Side-chain substitutions in a nanobody designed against an acylphosphatase

The target was an acylphosphatase from Candidatus Gottesmanbacteria, with the sequence: MKRVRAHVFISGDVTGVGYRAWTVREATRLELKGWVRNADRNLVELVCEGAEDIVNKYIDICKNGPETSLVADIEVKWEKTGDDLAGFEIRY

The starting nanobody, numbered sequentially along its chain, was: QVQLQESGGGLVQAGGSLRLSCAASGGTSSIKYMAWFRQAPGKAREFAAGILVRFGSTDYEDSVKGRFTISRDNAKNTMYLQMNSLKPEDTAVYYCAAIPQFGGAPYYEEGAYDYWGKGTQVTVSS

Computed backbone of the complex, before any changes:
Amino acid sequence: MKRVRAHVFISGDVTGVGYRAWTVREATRLELKGWVRNADRNLVELVCEGAEDIVNKYIDICKNGPETSLVADIEVKWEKTGDDLAGFEIRY
Amino acid sequence: QVQLQESGGGLVQAGGSLRLSCAASGGTSSIKYMAWFRQAPGKAREFAAGILVRFGSTDYEDSVKGRFTISRDNAKNTMYLQMNSLKPEDTAVYYCAAIPQFGGAPYYEEGAYDYWGKGTQVTVSS
């Protein structure tokens, strides 16, 4: 089972609409490690780490988002896995 | 089409410093990530350091952490690599490279990069 780390940049109506909390709930349900933050107005930045098939599933889930959001674009930068992540949390 | 031009290479004694520059021109507004790769004699070309254009976060190969510092001047579309405490093992051709759009290959692999400079020689004498 291959482990991967994705650094993800999500653009759209994704700030101030519960998007980050929703991403934490979904990542926690999938037992992924990482973090999420508002990087700019209309831009959410997250890192997630776990099994490759689960990380890809999570990215697809993030494309949809909660009904209060509108995801316009997602970019994924694949990175090395590490030991620096515990749980999945919001960073400010 | 993005064009990358390195400068600042040369000969330096061990323990010394050099600063490399990579000037980007052309459709540079599309660049997402810039990096330095290096190729030592007889070895494969390997990632050394990289920087996210929009957010300024950086990545370093373990062997250069603490000695090399990557930075970028967004107004000049120029990336820099400050190399301190140079060792003979740092002798290599250093290449500037850029990612216009992230794909499936990770940032530390050559295949992630669409644009490459011609390289600049860094030689560290003992």

All structures and effects described here came from computation, and none was measured by experiment.

The substitution F102A, in CDR3 of the binder, gave a predicted gain over the starting design. Phe102 had rested against target Val76 and Lys77, whereas alanine made no lasting contact, and the nanobody shifted. Binder Arg54 exchanged its salt bridge to target Asp40 for one to Asp73, Phe55 left target Ala39 and reached Glu75, and Ser57 met target Phe9. Binder Lys32 lost its salt bridge to target Glu75. Removing the bulky ring may have let the other loops settle more favorably. This variant became the reference, the best design so far.

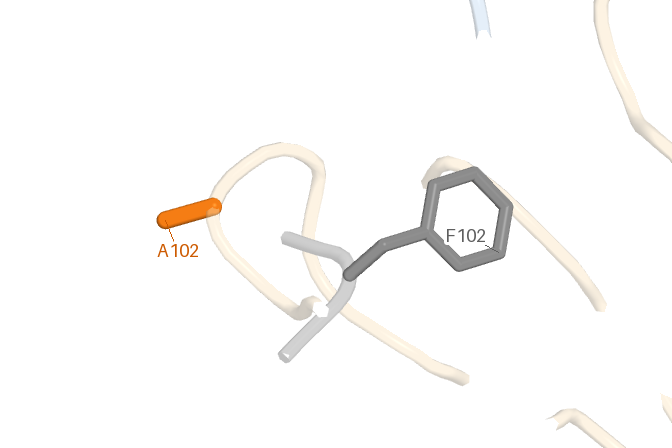
F102A, with the old binder laid onto the new pose, the old side chain gray and the new one orange; target residues, blue in these close-ups, are too distant to appear. In every panel, a dashed line is a polar contact in that particular model; the text goes by what most predictions agree on, which may be fewer bonds.

Y107W with Y108L, also in CDR3, produced a large predicted loss, and the reference was kept. Tyr107 had lain against target Lys77 and Glu79, its backbone hydrogen-bonded to that of Trp78, while Tyr108 had touched target Glu79 and Lys80. The variant could not be placed reliably on the target, and neither substitution could be blamed separately.

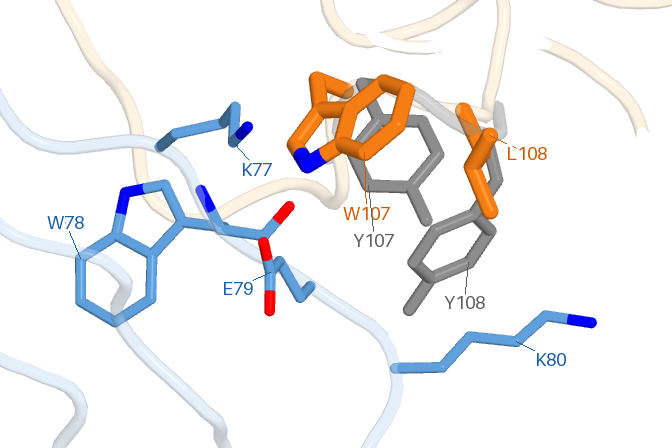
Y107W and Y108L beside target Lys77, Trp78, Glu79 and Lys80.

Pairing F55Y in CDR2 with Q101R in CDR3 brought a predicted gain. Tyr55 preserved the phenylalanine's contacts with target Phe9, Leu43 and Glu75, and added hydrogen bonds to Ser11 and Asp73, as a hydroxyl on the same ring allows. Gln101 had only grazed target Glu75, but the longer, positively charged arginine formed a salt bridge with it. Binder Leu52 also reached that glutamate. Both substitutions plausibly helped, and both entered the reference.

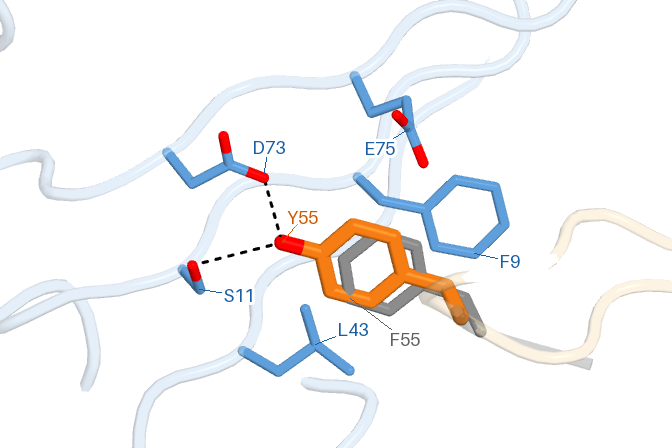
F55Y with target Phe9, Ser11, Leu43, Asp73 and Glu75.

A large predicted loss followed R54K in CDR2 with A105I in CDR3. Lys54 retained the salt bridge to target Asp73, and Ile105 made backbone hydrogen bonds with target Val76 and Trp78, where alanine had only brushed Trp78. However, binder Arg101 and Leu52 lost their contacts with target Glu75, and binder Lys32 lost its hydrogen bond to the target Val76 backbone. The new bonds apparently did not compensate, and the pair was discarded.

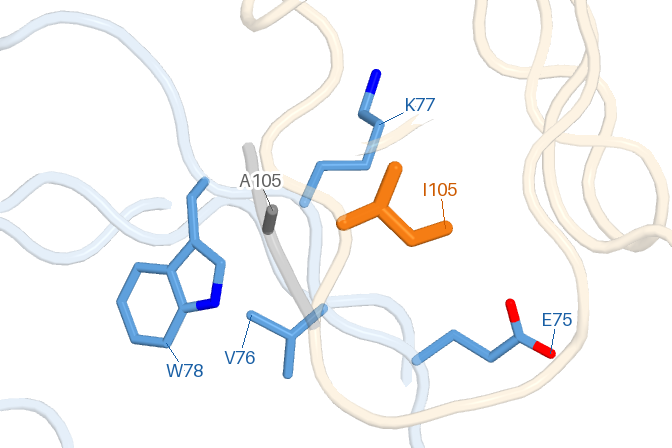
A105I near target Glu75, Val76, Lys77 and Trp78, with the old binder laid onto the new pose.

The CDR3 pair G104T and Y108T left the prediction essentially unchanged. Thr104 leaned on target Trp78 in place of the glycine's backbone hydrogen bond, while Thr108 gave up the tyrosine's packing and only skimmed target Lys80. Binder Pro106 moved from target Trp78 to Glu79. The ring at position 108 thus seemed dispensable in this combination, but the reference stayed as it was.

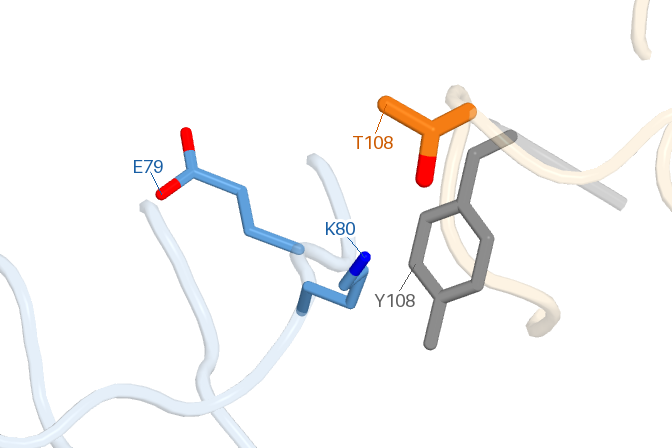
Y108T next to target Glu79 and Lys80.

G103T alone, in CDR3, led to a predicted loss and was dropped. Neither residue made steady contact with the target, yet the backbone hydrogen bonding between binder Tyr107 and target Trp78 disappeared. Glycine can adopt conformations that are unfavorable for a branched residue, so the substitution may have distorted the loop.

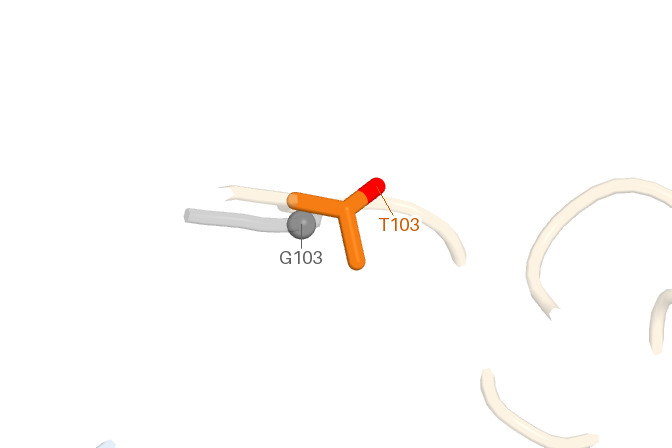
G103T, with no target residue near enough to be drawn.

Combining L52N and D59E in CDR2 with A105V and Y107W in CDR3 caused a large predicted loss. In the reference, which was retained, Leu52 had touched target Phe9 and Glu75, Asp59 had formed a salt bridge with target Lys77, and Ala105 had made slight contact with target Trp78. No dependable pose emerged for the variant. It shared Y107W with the earlier variant that could not be placed, which cast suspicion on tryptophan without isolating its effect.

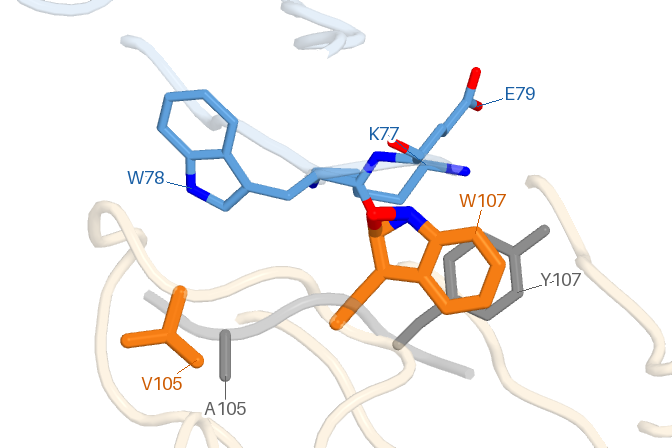
Y107W and A105V alongside target Lys77, Trp78 and Glu79.

For S57K in CDR2 with P106V in CDR3, the predicted loss was large, and neither was kept. Ser57 had sat against target Phe9 and hydrogen-bonded to Lys77, and Pro106 had lain against target Trp78. The variant's pose was too uncertain to interpret. A lysine might have been crowded or repelled beside target Lys77, or removing proline might have loosened the loop.

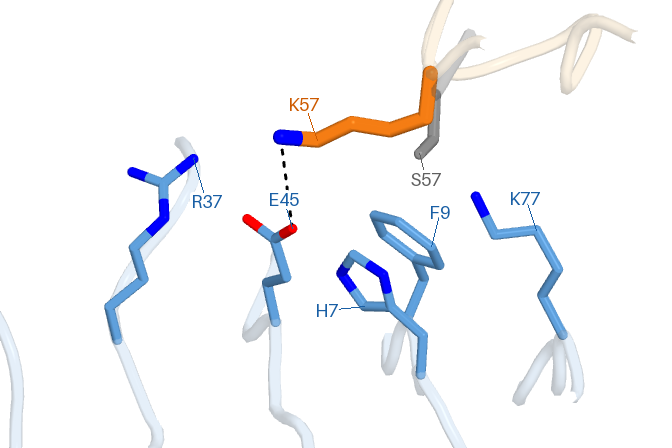
S57K among target His7, Phe9, Arg37, Glu45 and Lys77.

The CDR3 substitutions A102D, G104T, Y108T and G111E together yielded a predicted gain and formed the new reference. The threonines behaved as before, with Thr104 against target Trp78 and Thr108 only just reaching Lys80, while binder Pro106 moved to target Glu79 and Lys80. Because the threonine pair had been neutral, the benefit probably depended on adding Asp102, Glu111 or both. Neither acidic residue made lasting contact with the target, so direct contacts did not explain their effect.

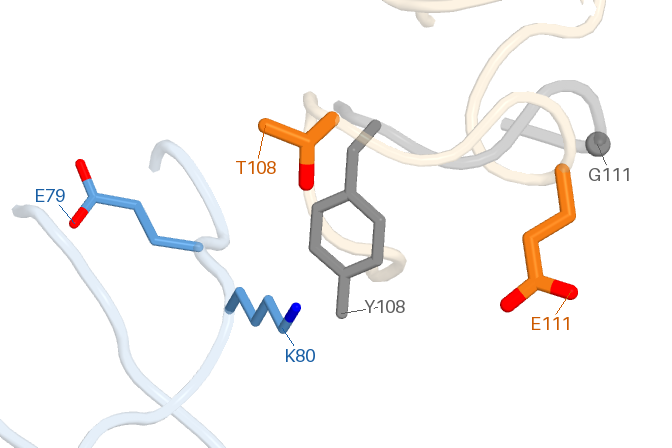
Y108T and G111E, shown with target Glu79 and Lys80.

D59E with Y107V resulted in a large predicted loss. Glu59 lacked the aspartate's salt bridge to target Lys77 but remained near the like charge of Glu79. Val107 kept the backbone pairing with target Trp78 and the contact with Lys77, but no longer reached Glu79. Each substitution had removed an interaction, so either could have contributed, and the reference stood.

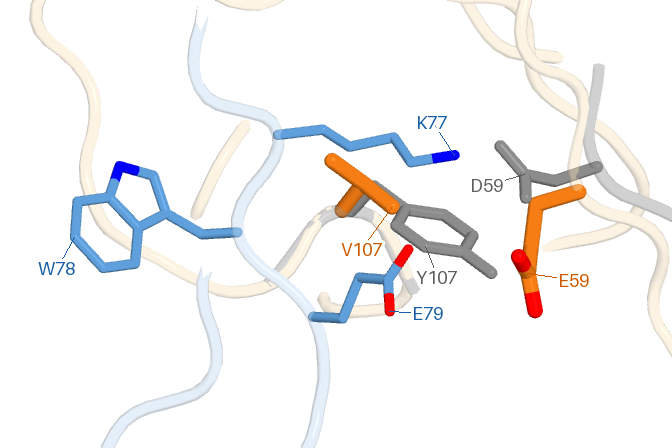
Y107V and D59E facing target Lys77, Trp78 and Glu79.

A predicted loss accompanied Y55L with T104W, which were not carried forward. Leu55 still touched target Phe9 and Glu75, but lost the packing against Ser11 and Leu43 and, lacking a hydroxyl, the hydrogen bonds to Ser11 and Asp73. Despite its size, Trp104 only grazed target Lys2 and Trp78, whereas threonine had sat firmly against Trp78. Both positions appeared to fit less well.

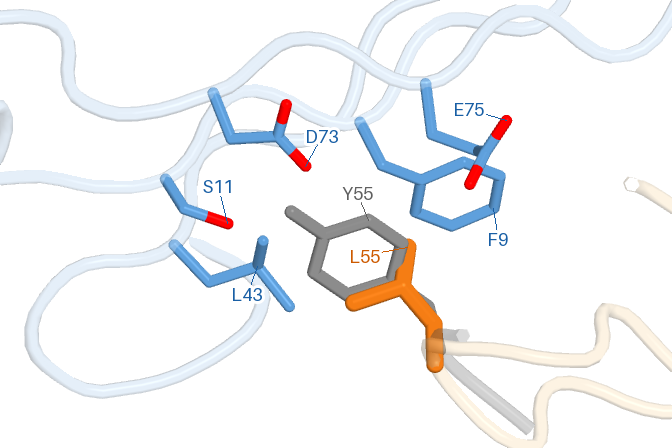
Y55L with target Phe9, Ser11, Leu43, Asp73 and Glu75.

On its own, Y107T gave a large predicted loss and was rejected. Threonine kept neither the tyrosine's packing against target Lys77 and Glu79 nor its backbone pairing with Trp78. The nanobody shifted, and although binder Arg101 found target Asp73, binder Lys32, Tyr33 and Thr104 lost contacts with target Val76, Lys77 and Trp78, respectively. The tyrosine ring, lying along the aliphatic parts of the target's lysine and glutamate, probably helped hold the whole arrangement in register.

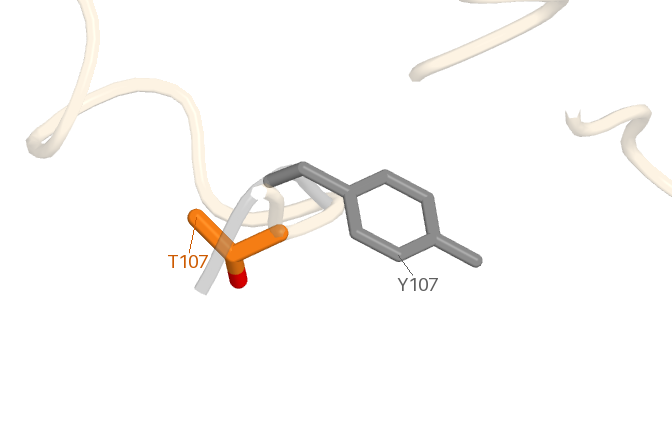
Y107T, with the old binder laid onto the new pose and no target residue within drawing range.

G103F and P106I together incurred a large predicted loss, leaving the reference in place. In this reference Gly103 had made a backbone hydrogen bond to target Trp78, which Phe103 only brushed. Ile106 preserved the proline's contacts with target Glu79 and Lys80. Taken with G103T, this suggested a need for glycine at position 103, although losing the proline's rigidity could also have mattered.

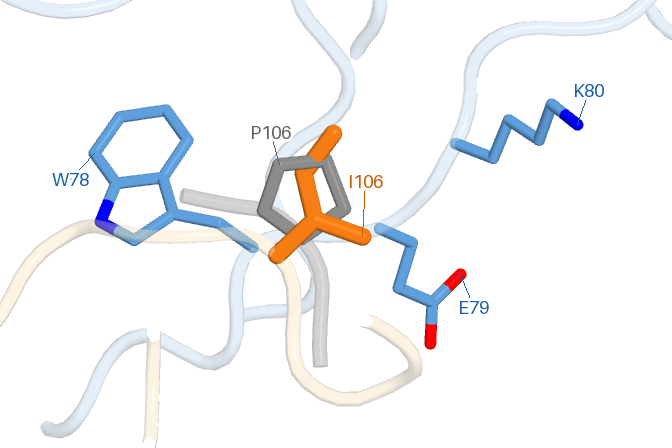
P106I beside target Trp78, Glu79 and Lys80.

When Y55L was paired with Y107K, a large loss was predicted, and the variant was set aside. It had no reliable pose. The substitutions removed both the tyrosine at target Phe9 and the one at target Lys77 and Glu79, so the binder had probably lost its hold at separate parts of the site.

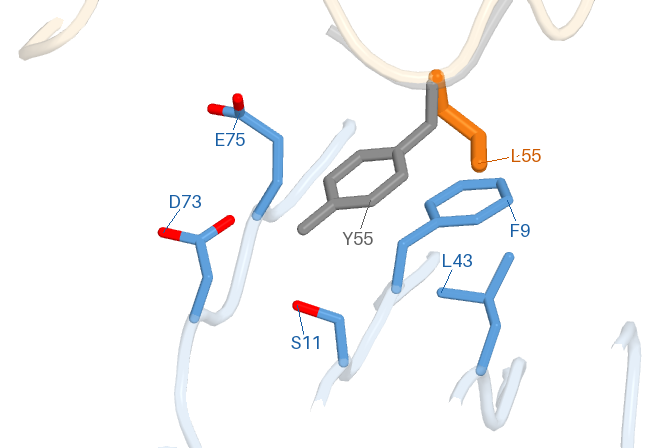
Y55L near target Phe9, Ser11, Leu43, Asp73 and Glu75, with the variant laid onto the earlier design's pose.

Y55L with T108W showed a large predicted loss and was not adopted. Again no pose could be trusted. Thr108 had scarcely touched target Lys80, so little direct contact was at stake there. Since Y55L with T104W had cost less, the loss of Tyr55 was probably only part of the explanation, and the bulk of Trp108 may have added to it.

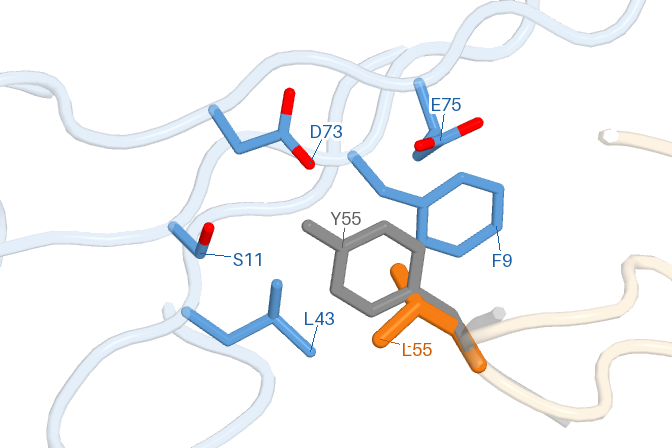
Y55L amid target Phe9, Ser11, Leu43, Asp73 and Glu75.

In CDR1, K32N produced a predicted loss, so lysine was retained. Asparagine maintained the hydrogen bond to the target Val76 backbone but not the packing against Glu75, presumably because it was shorter. Binder Arg54 gained hydrogen bonds at target Ile74 and Glu75, while Tyr55 lost touch with target Ser11.

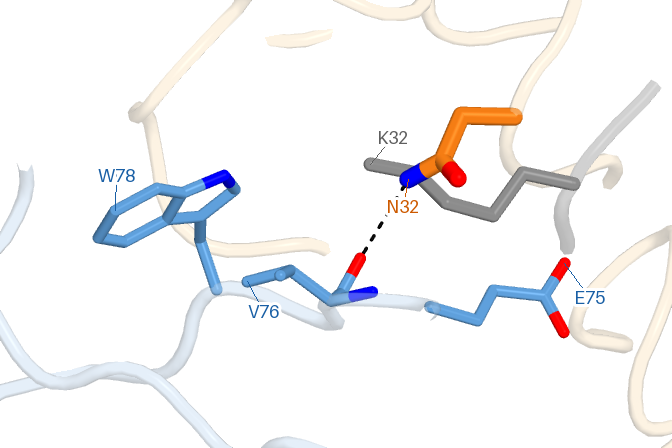
K32N with target Glu75, Val76 and Trp78.

The charge reversal K32E brought a large predicted loss and was discarded. Glutamate could not donate the hydrogen bond to the target Val76 backbone, and it placed a negative charge near target Glu75. Binder Tyr55 also lost its hydrogen bonds to target Ser11 and Asp73. Repulsion probably compounded the absence of a donor.

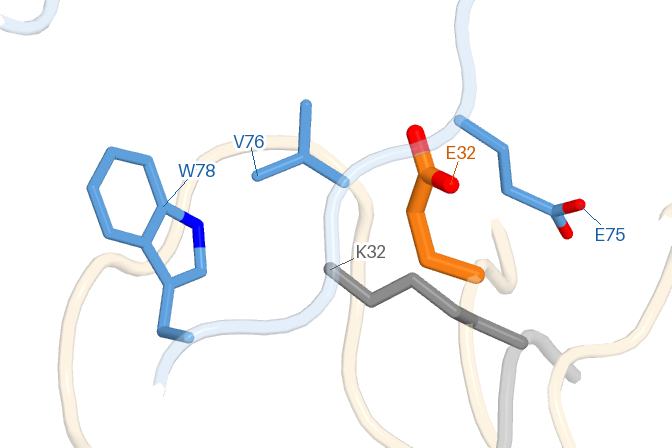
K32E with target Glu75, Val76 and Trp78.

With K32V the predicted loss was large, and the reference was unchanged. Valine made no hydrogen bond to target Val76 and hardly reached Glu75, and binder Arg101 lost its salt bridge to that glutamate. New contacts elsewhere, including a hydrogen bond from binder Thr104 to target Glu52, evidently did not make up the difference. Since neutral valine also fared badly, repulsion alone could not explain the series. Position 32 appeared to need a donor, preferably a long one.

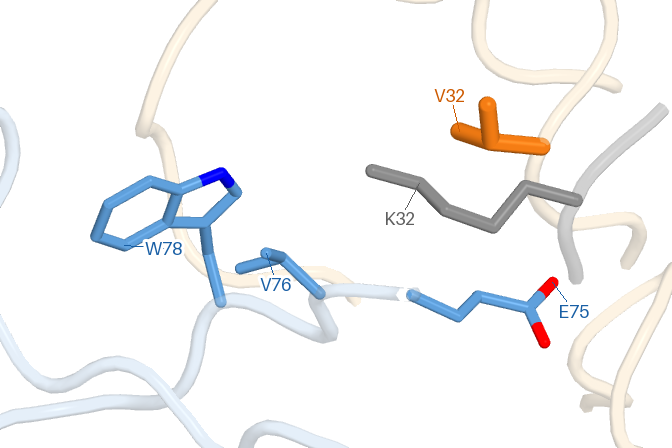
K32V with target Glu75, Val76 and Trp78.

T58I in CDR2 with A105L in CDR3 gave a predicted gain, and both were adopted. Position 58 made no steady target contact before or after, and Leu105, like alanine, only brushed target Trp78. Binder Thr104 even lost its packing against that tryptophan. The contacts did not account for the improvement, and neither substitution could be credited alone.

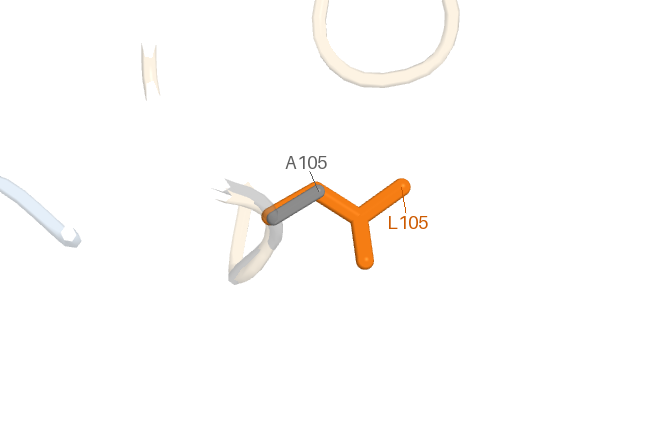
A105L, with no target residue close enough to be shown.

That variant was the best overall, with a confidently modelled interface and a large predicted gain over the starting design. It carried F55Y, T58I, Q101R, F102D, G104T, A105L, Y108T and G111E.

Its sequence was: QVQLQESGGGLVQAGGSLRLSCAASGGTSSIKYMAWFRQAPGKAREFAAGILVRYGSIDYEDSVKGRFTISRDNAKNTMYLQMNSLKPEDTAVYYCAAIPRDGTLPYTEEEAYDYWGKGTQVTVSS

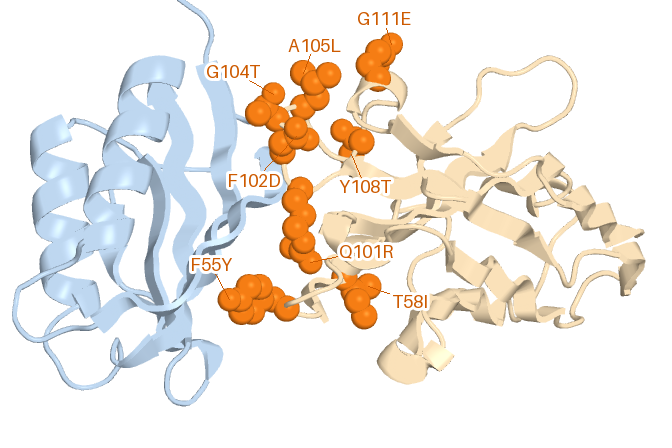
The whole final complex, with the target pale blue, the binder pale orange and side chains that differ from the start as orange spheres.

The predictions favored a binder that lay along the target strand containing Asp73 and Glu75 through Glu79 and reached across to Phe9, Ser11 and Leu43. Tyrosine was preferred at binder position 107, where it combined packing against target Lys77 and Glu79 with backbone pairing to Trp78. Tyrosine also suited position 55, covering target Phe9 and Leu43 while hydrogen-bonding to Ser11 and Asp73. Position 32 called for a long donor such as lysine, able to lie against target Glu75 and reach the Val76 backbone.

Around these positions, the favored design matched the strand's charges, with binder Arg54 opposite target Asp73, Arg101 opposite Glu75 and Asp59 opposite Lys77. Binder Leu52 and Ser57 lay against target Phe9, Tyr33 against Lys77, and Pro106 against Glu79 and Lys80, though none of these supporting roles was isolated. Glycine was preferred at position 103, while position 108 could be as small as threonine. The predictions argued against phenylalanine at 102, a larger residue at 103, and a short, nonpolar or acidic residue at 32. They also disfavored every variant that gave up Tyr55 or Tyr107.